The target is a haemin-degrading HemS/ChuX domain-containing protein from Enterobacteriaceae, possibly just one domain of it.

Target sequence: MTDVHQFFGLLRKYQLSRQQAFRLVSDDLACRVDRHALPSLLETVRGEGNEIMIFVGNRGCVQIFTGALEKLAPMRGWLNIFNTTFTLHLREESVDEVWVTRKPTSDGHVTSVELFAKDGTQIAQLYGQRSGAPSRRNGASSRPPDP

The site consists mostly of strand residues (K71, A73, P74, M75, W78, N80, F82 and H89), together with R76 in a loop and P39 in a helix.

The starting binder is an antibody Fv: VH: QVQLQESGAELVRPGASVKLSCKASGYTSPYNYMNWVKQRPGQGLEWIGNIDTNDGEINYNQKFKDKATLTVDKSSNTAYIQLSSPTSEDSAVYYCTRDDGELVYWGQGTTLTVSA VL: DIQLTQSPALMSASPGEKVTMTCSASSSVFQVYWYQQKPRSSPKPWIYLTNSLASGVPARFSGSGSGTSYSLTISSMEAEDAATYYCQQGYTYPDTFGGGTKLELK

In silico complex, binder last:
């Protein structure tokens, strides 16, 4: 699978949920992580200082943030992001599955962190910057890139 | 601005249950916890527990689970701490605090004196 | 429970001196909070999210740290800075406070 259009085409062709497709692809494209590691995963993103996008939405709207994470404060089962003009309060117990994905693009990969509730509802998506590694570059790393 | 108004000083005899109150004003949020903190004279701060003022979820410090009962009246935005069977060890200033995960707002404190 | 150990428990500084006090956690926390308390007063928020100054706090104060090691620094001591300073973590239940550092004017 060489770009994100092929991924969306796969979902449509086989009528798959995103989680179903993630389970079917190789681990270097989608890897489930322990949901209890989510604070440390996000701290790595914050510490690297890379710009990310955060998508939070429902049937009626999508709110989009773009920027680096300024302050990450896990507290009492909440994972909080406090930026100057953006605040996110994420209740950790609402998150059932966490997936780290590398979606191919025409000039590399886009890394994402995707959060799902127990009923399959998507809670949030975080997208990292584009990676320079083409999808057919075998053997580069067994670990997915951070978002 | 969040403002926390605590009830006035109390003097009680050992064993006479006591209930302290903390009324919040000036802020409402889905992230909405009221905490209670104990400070004995000349000593440090101890977290007693908190309550989610929206749904009543309570989290106790295990040290205080058999001493303190936390409640909330959502209609008046008032949190309560009830101390069972007070002893001289319960003589302290009791603070309520409210936090949004970023800033913490403190009440003025309520002094409880337990005397024979 | 995450234990916070503040050092020193008691210190003195003359006006103009640099002051540094520490808060060490028994396991990693992501942020700490600092409070200033003067006698017969409630604790006041001083530094939140490790290094952000609360409203009205003079710029001579700063906070730093990560993981298990945090500090509060006063670049130049002033008389009104004499107080007891507490650190707090809220990462996991129960919330815990350090034992405090009492800062006196020499």
């Amino acid at each position: 699978m060489t770009d994100v259009h092929q991924f969306f085409g796969l979902l449509r062709k086989y009528q798959l949920s995103r989680q179903q497709a993630f389970r079917l692809v190789s681990d270097d494209l989608a890897c489930r992580v322990d949901r209890h590691a989510l604070p440390s995963l996000l701290e790595t993103v914050r510490g690297e200082g890379n710009e990310i996008m955060i998508f939070v939405g429902n049937r009626g709207c999508v709110q989009i943030f773009t920027g680096a994470l300024e302050k990450l404060a896990p507290m009492r089962g909440w994972l909080n992001i406090f930026n100057t003009t953006f605040t996110l309060h994420l209740r950790e117990e609402s998150v059932d599955e966490v997936w780290v994905t590398r979606k191919p693009t025409s000039d590399g990969h886009v890394t994402s962190v995707e959060l799902f509730a127990k009923d399959g509802t998507q809670i949030a998506q975080l997208y990292g910057q584009r990676s320079g590694a083409p999808s057919r570059r075998n053997g580069a790393s067994s670990r997915p890139p951070d978002p | 601005q969040v403002q926390l108004q605590e009830s006035g000083a109390e003097l009680v005899r050992p064993g006479a249950s006591v209930k302290l109150s903390c009324k919040a004003s000036g802020y409402t949020s889905p992230y909405n916890y009221m905490n209670w903190v104990k400070q004995r004279p000349g000593q440090g701060l101890e977290w007693i527990g908190n309550i989610d003022t929206n749904d009543g979820e309570i989290n106790y410090n295990q040290k205080f689970k058999d001493k303190a009962t936390l409640t909330v009246d959502k209609s008046s935005n008032t949190a309560y701490i009830q101390l069972s069977s007070p002893t001289s060890e319960d003589s302290a200033v009791y603070y309520c605090t409210r936090d949004d995960g970023e800033l913490v707002y403190w009440g003025q404190g309520t002094t409880l004196t337990v005397s024979a | 429970d995450i234990q916070l150990t503040q050092s020193p428990a008691l210190m003195s500084a003359s006006p103009g001196e640099k002051v540094t006090m520490t808060c060490s956690a028994s396991s990693s926390v992501f942020q700490v909070y600092w409070y200033q308390q003067k006698p017969r007063s409630s604790p006041k928020p001083w530094i939140y999210l490790t290094n952000s100054l609360a409203s009205g706090v003079p710029a001579r104060f700063s906070g730093s740290g990560s993981g298990t090691s945090y500090s509060l620094t006063i670049s130049s001591m002033e008389a009104e800075d004499a107080a007891t300073y507490y650190c707090q973590q809220g990462y996991t239940y129960p919330d815990t406070f350090g034992g405090g550092t009492k800062l006196e004017l020499k």

Binder residues are marked VH or VL, and unmarked residues belong to the target. Numbering runs sequentially along each chain. Every structure and binding outcome here is predicted, not measured.

At the start, R76 forms salt bridges with VH D99 and VL D95, packs against VL Y93, and makes backbone hydrogen bonds with VL G90 and VL Y91. CDR-H1 meets W78 and H89, CDR-L1 covers A73 to M75, and CDR-L2 reaches K71.

Is VH Y33N/D100W with VL N51Y an upgrade?

Result: No, a predicted downgrade. VH Y33N removes a tyrosine that hydrogen-bonds to W78. The other swaps add bulk at VH D100, which only grazes F82 and H89, and at VL N51, which has no stable contact. The candidate cannot be placed reliably on the target, so the cause stays open.

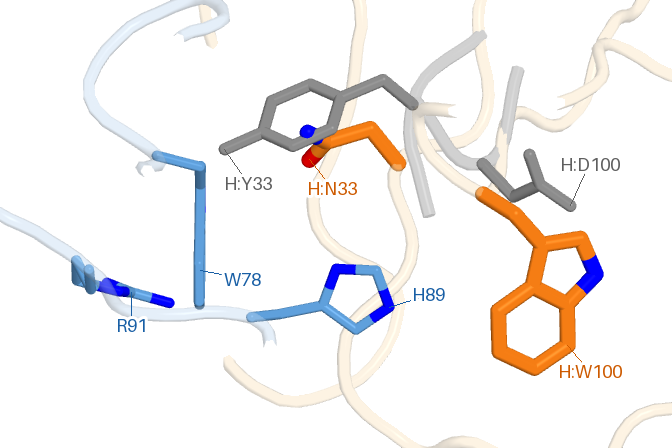
VH D100W and VH Y33N near W78, H89 and R91, with old side chains gray, new ones orange and target residues blue. Here and below, any dashes link polar atoms that lie close in one sampled model; some don't hold up in repeat predictions, and the text doesn't count them.

Which direction does affinity move with VH Y31M and VL N51Q?

Result: Downward, by prediction. VH Y31 rests against W78 and H89, while VL N51 has no regular partner. With no dependable model of the new complex, the contacts cannot explain the decline.

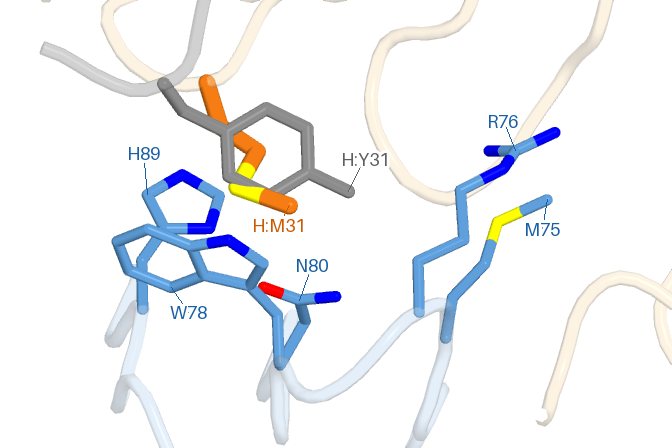
VH Y31M beside M75, R76, W78, N80 and H89.

Is the VL Q31Y/S52D/G90I candidate an upgrade or a downgrade?

Result: A predicted upgrade, and it becomes the current lead. VL Y31 keeps the glutamine's contact with A73, adds packing on P74 and hydrogen-bonds to that proline's backbone. VL D52 turns a hydrogen bond with K71 into a salt bridge. VL I90 retains the backbone bond to R76 and supplies a side chain that lies against M75 and R76. VH N35 also gains a hydrogen bond to R76. Fuller nonpolar packing and better charge pairing may both help, though no swap is isolated.

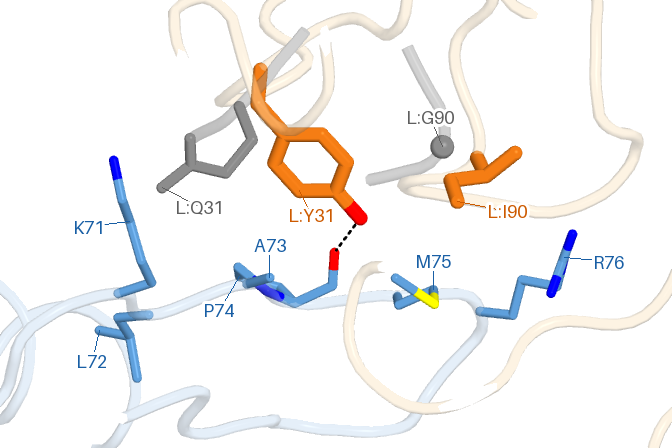
VL Q31Y/G90I along the target stretch from K71 to R76.

Is binding preserved, improved or reduced following VH N50R with VL Y33T?

Result: Greatly reduced, in the prediction. VH N50 just brushes R76, and arginine there brings two positive charges close together, so repulsion is a likely cause. VL Y33T also gives up a light touch on M75 and may share the blame.

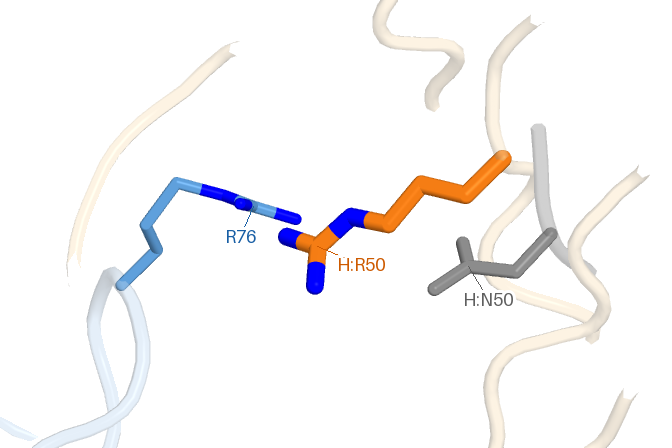
VH N50R next to R76.

If we introduce VH S29P/D99E with VL Y91D, should we expect the binder to improve?

Result: No, expect a steep decline. VL Y91 packs against P74 and bonds to the R76 backbone, whereas the aspartate only skims P74. VL Y31 also shifts its hydrogen bond from the backbone of P74 to that of L72. VH E99 keeps the R76 salt bridge and adds M75 packing. VH position 29 stays unengaged, although VH P30 now meets H89. Losing the tyrosine ring seems the likeliest source of harm.

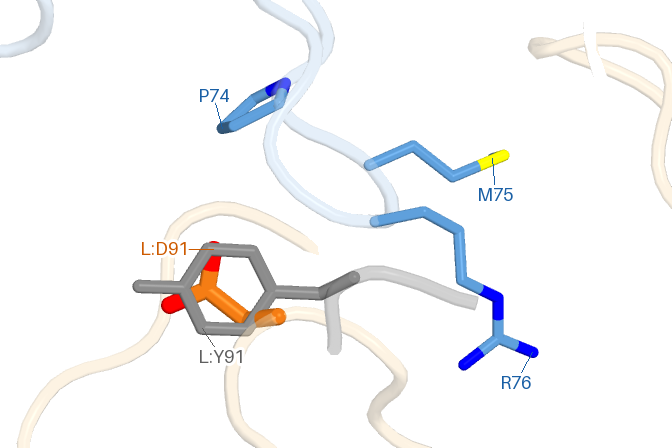
VL Y91D with P74, M75 and R76.

What is the verdict on VH N50G/E102D with VL Y93D: a help, a hindrance or neither?

Result: A major hindrance to predicted binding. VL Y93's packing against R76 dwindles to a graze, VH G50 loses the asparagine's faint contact there, and the VH N35 hydrogen bond disappears. VH D102 still meets F82. This suggests that extra negative charge near R76 cannot replace a snug fit around it.

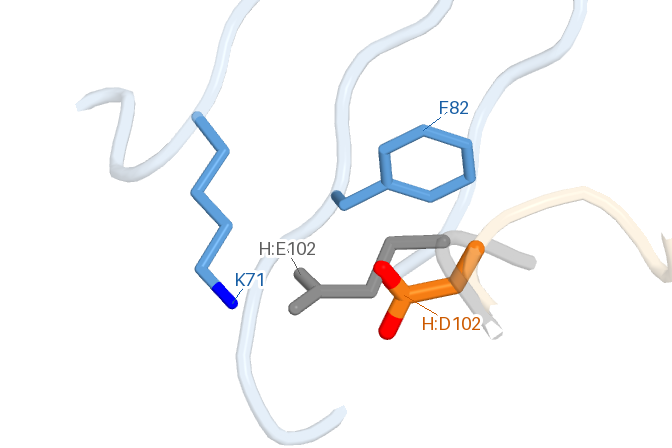
VH E102D near K71 and F82.

Is VH S29D/Y31L an upgrade?

Result: Yes, a predicted upgrade, and both swaps join the current lead. Where serine has no lasting contact, VH D29 packs against H89 and hydrogen-bonds to it, a natural pairing of carboxylate and imidazole. VH L31 keeps the tyrosine's contacts with M75, W78 and H89, so this patch appears not to require a ring. The new bond plausibly explains the gain, but leucine's fit could contribute too.

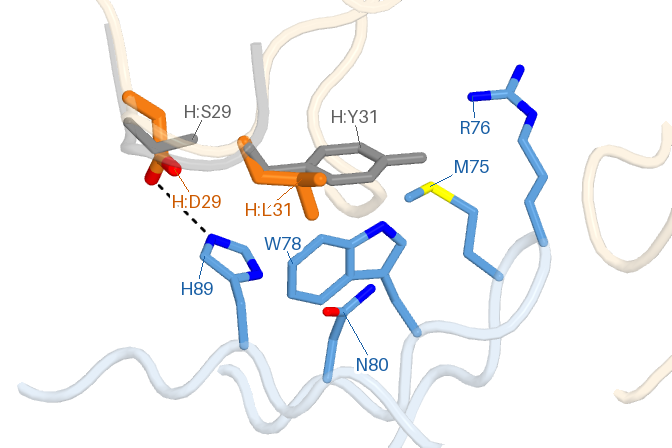
VH S29D/Y31L with M75, R76, W78, N80 and H89.

Which way does affinity move with VL Y31F/D95W?

Result: Sharply downward, as computed. Phenylalanine lacks the hydroxyl with which VL Y31 can bond to the P74 backbone, and tryptophan replaces a salt-bridge partner of R76 with neutral bulk. Either loss could matter, but the candidate's placement is too uncertain to tell.

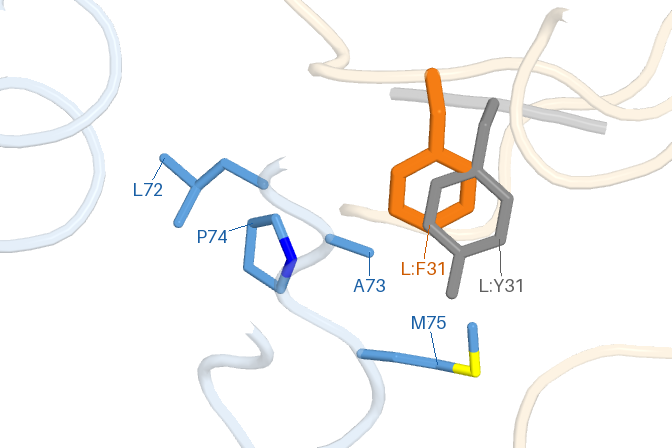
VL Y31F alongside L72, A73, P74 and M75.

For binding, is VH D99E/E102P an upgrade or a downgrade?

Result: An upgrade in the model, so the current lead takes both swaps. VH E99 keeps the R76 salt bridge with a longer side chain. VH P102 still packs against F82 but gives up the glutamate's salt bridge to K71. Relative to the preceding lead, VL I90 picks up packing on R76 and VH Y33 loses it on M75. These contacts do not clearly explain the gain, though proline may steady CDR-H3 or glutamate may reach R76 more comfortably.

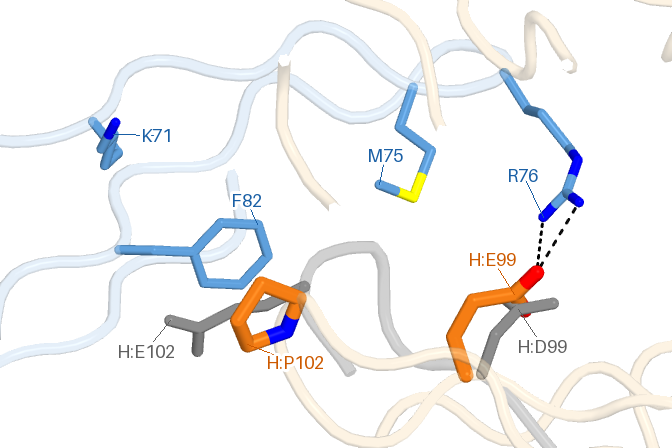
VH D99E/E102P with K71, M75, R76 and F82.

Following VH T53V with VL F30Y, is binding preserved, improved or reduced?

Result: Predicted binding is roughly preserved, and the current lead stays. Neither residue at VH position 53 engages the target consistently, and either ring at VL position 30 rests on P74. The added hydroxyl finds no target partner here.

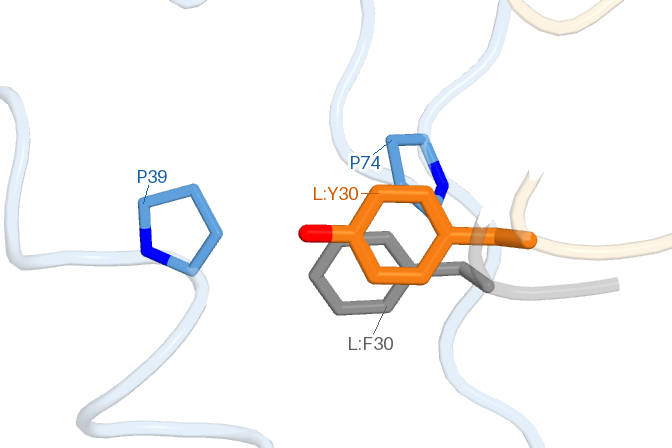
VL F30Y near P39 and P74.

Should we expect improvement from VH D52E with VL F30Y?

Result: No, expect no meaningful change, and neither swap is kept. VH position 52 makes no stable contact with either acid. This time VL Y30 adds packing and a hydrogen bond with E43 while staying on P74. Such a bond may do little more than replace one to water.

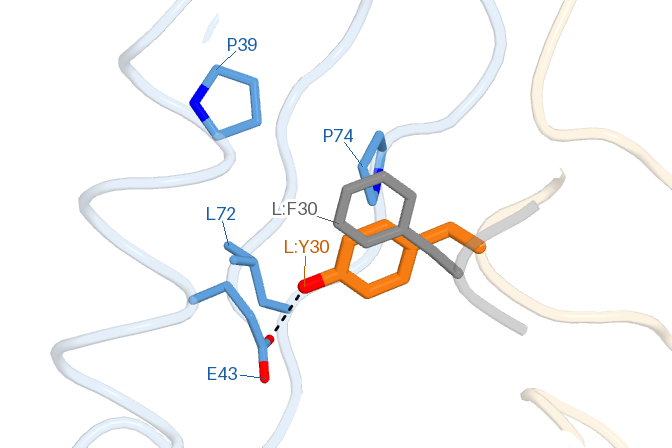
VL F30Y with P39, E43, L72 and P74.

Is VH L31F with VL I90G a help, a hindrance or neither?

Result: A predicted hindrance. VH F31 meets W78 and H89 just as leucine does. VL G90 makes a backbone bond to R76 but loses isoleucine's packing on M75 and R76, and the VH N35 hydrogen bond goes too. New packing of VL F30 on P39 and VL D95 on R76 apparently fails to compensate.

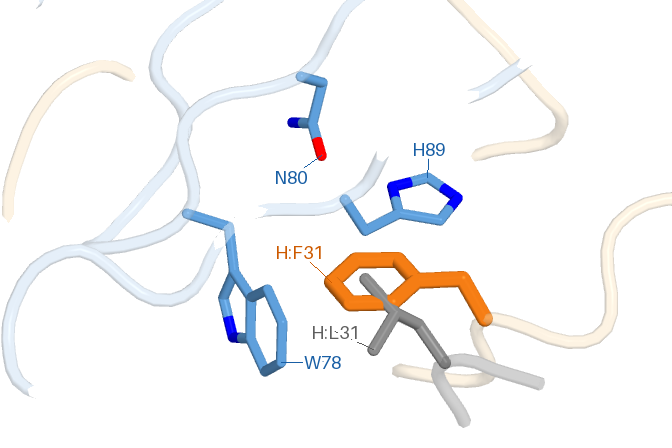
VH L31F beside W78, N80 and H89.

Is VL Y31L/I90G an upgrade?

Result: No, a computed downgrade. VL L31 keeps A73 but loses both packing and hydrogen bonding with P74. Glycine again trades packing on M75 and R76 for a backbone bond, and VH N35 again lets go of R76. The recurrence suggests that isoleucine is useful, although its removal is never tested alone.

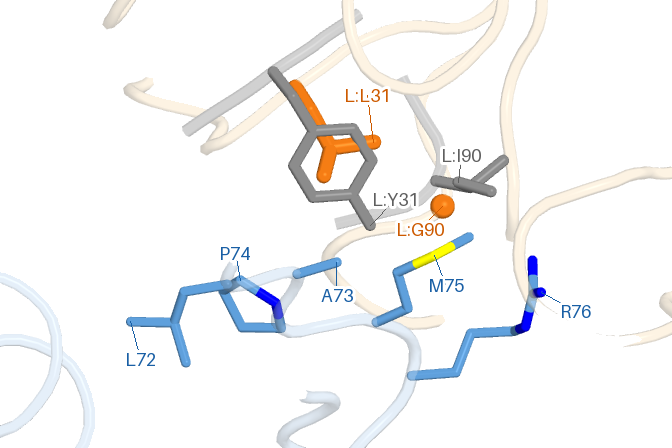
VL Y31L/I90G along the target stretch from L72 to R76.

In which direction does VL Y31S/L49E move affinity?

Result: Downward, according to the prediction. Serine keeps none of VL Y31's contacts with A73 and P74, probably because it is too short. VL L49 lies against K71, but the glutamate settles on A73 and forms no salt bridge. An acid placed near a lysine need not pair with it.

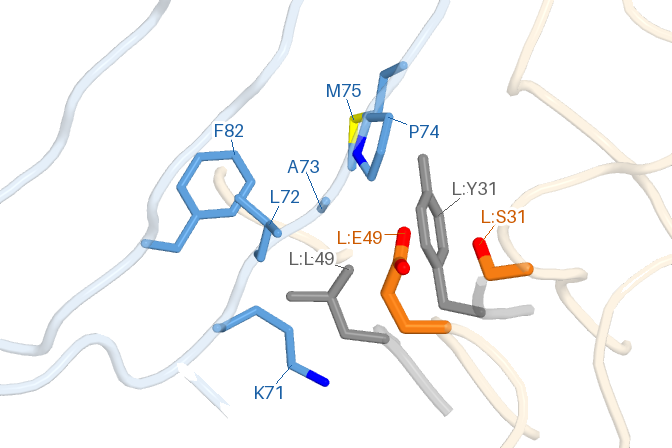
VL Y31S/L49E with K71 through M75 and F82.

Is binding preserved, improved or reduced after VH P102Y with VL Y31R/D52N?

Result: Predicted binding is severely reduced. The swaps replace the proline on F82, the tyrosine on A73 and P74, and the acid paired with K71. Added positive charge may also suit this lysine- and arginine-bearing site poorly, but no trustworthy bound structure is available to check that.

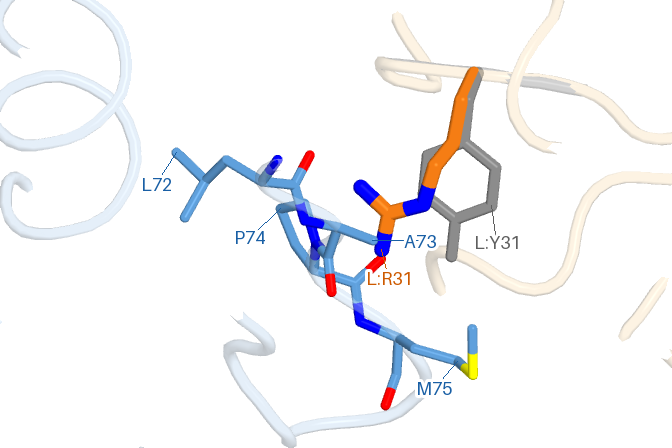
VL Y31R, laid onto the current lead's pose, with L72, A73, P74 and M75.

The best design overall carries VH S29D/Y31L/D99E/E102P and VL Q31Y/S52D/G90I. It is predicted to bind far better than the start, with moderate confidence in the modelled interface.

Final sequence: VH: QVQLQESGAELVRPGASVKLSCKASGYTDPLNYMNWVKQRPGQGLEWIGNIDTNDGEINYNQKFKDKATLTVDKSSNTAYIQLSSPTSEDSAVYYCTREDGPLVYWGQGTTLTVSA VL: DIQLTQSPALMSASPGEKVTMTCSASSSVFYVYWYQQKPRSSPKPWIYLTNDLASGVPARFSGSGSGTSYSLTISSMEAEDAATYYCQQIYTYPDTFGGGTKLELK

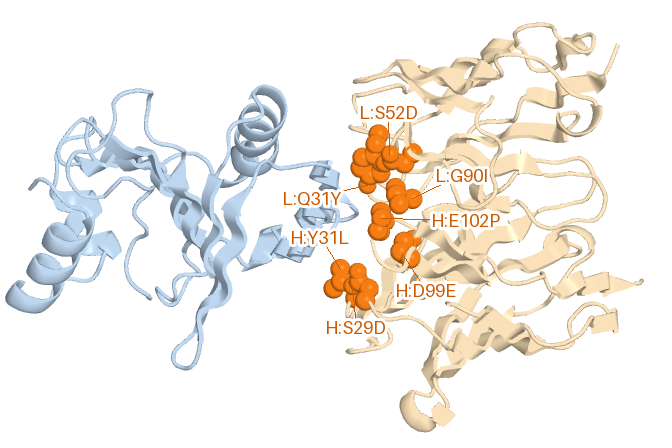
The whole final complex, with the target pale blue, the binder pale orange and side chains that differ from the start as orange spheres.

The predictions favor a binder that surrounds R76 with both charge and packing: acids at VH 99 and VL 95, a hydrogen bond from VH N35, isoleucine at VL 90, and tyrosines at VL 91 and VL 93. Over A73 and P74 they favor tyrosine at VL 31, which offers both a ring and a hydroxyl, while VL 30 accepts phenylalanine or tyrosine.

Around K71, the preferred arrangement is an acid at VL 52, leucine at VL 49 and a hydrogen bond from VL N51, with proline at VH 102 against F82. For W78 and H89, it is aspartate at VH 29, leucine at VH 31 and a hydrogen-bonding tyrosine at VH 33.

The predictions argue against positive charge beside R76, removing the acids at VL 52 or VL 95, trading CDR-L3 tyrosines for aspartate, and shrinking VL 31 or VL 90. Because the swaps come in groups, each single-position preference remains an inference.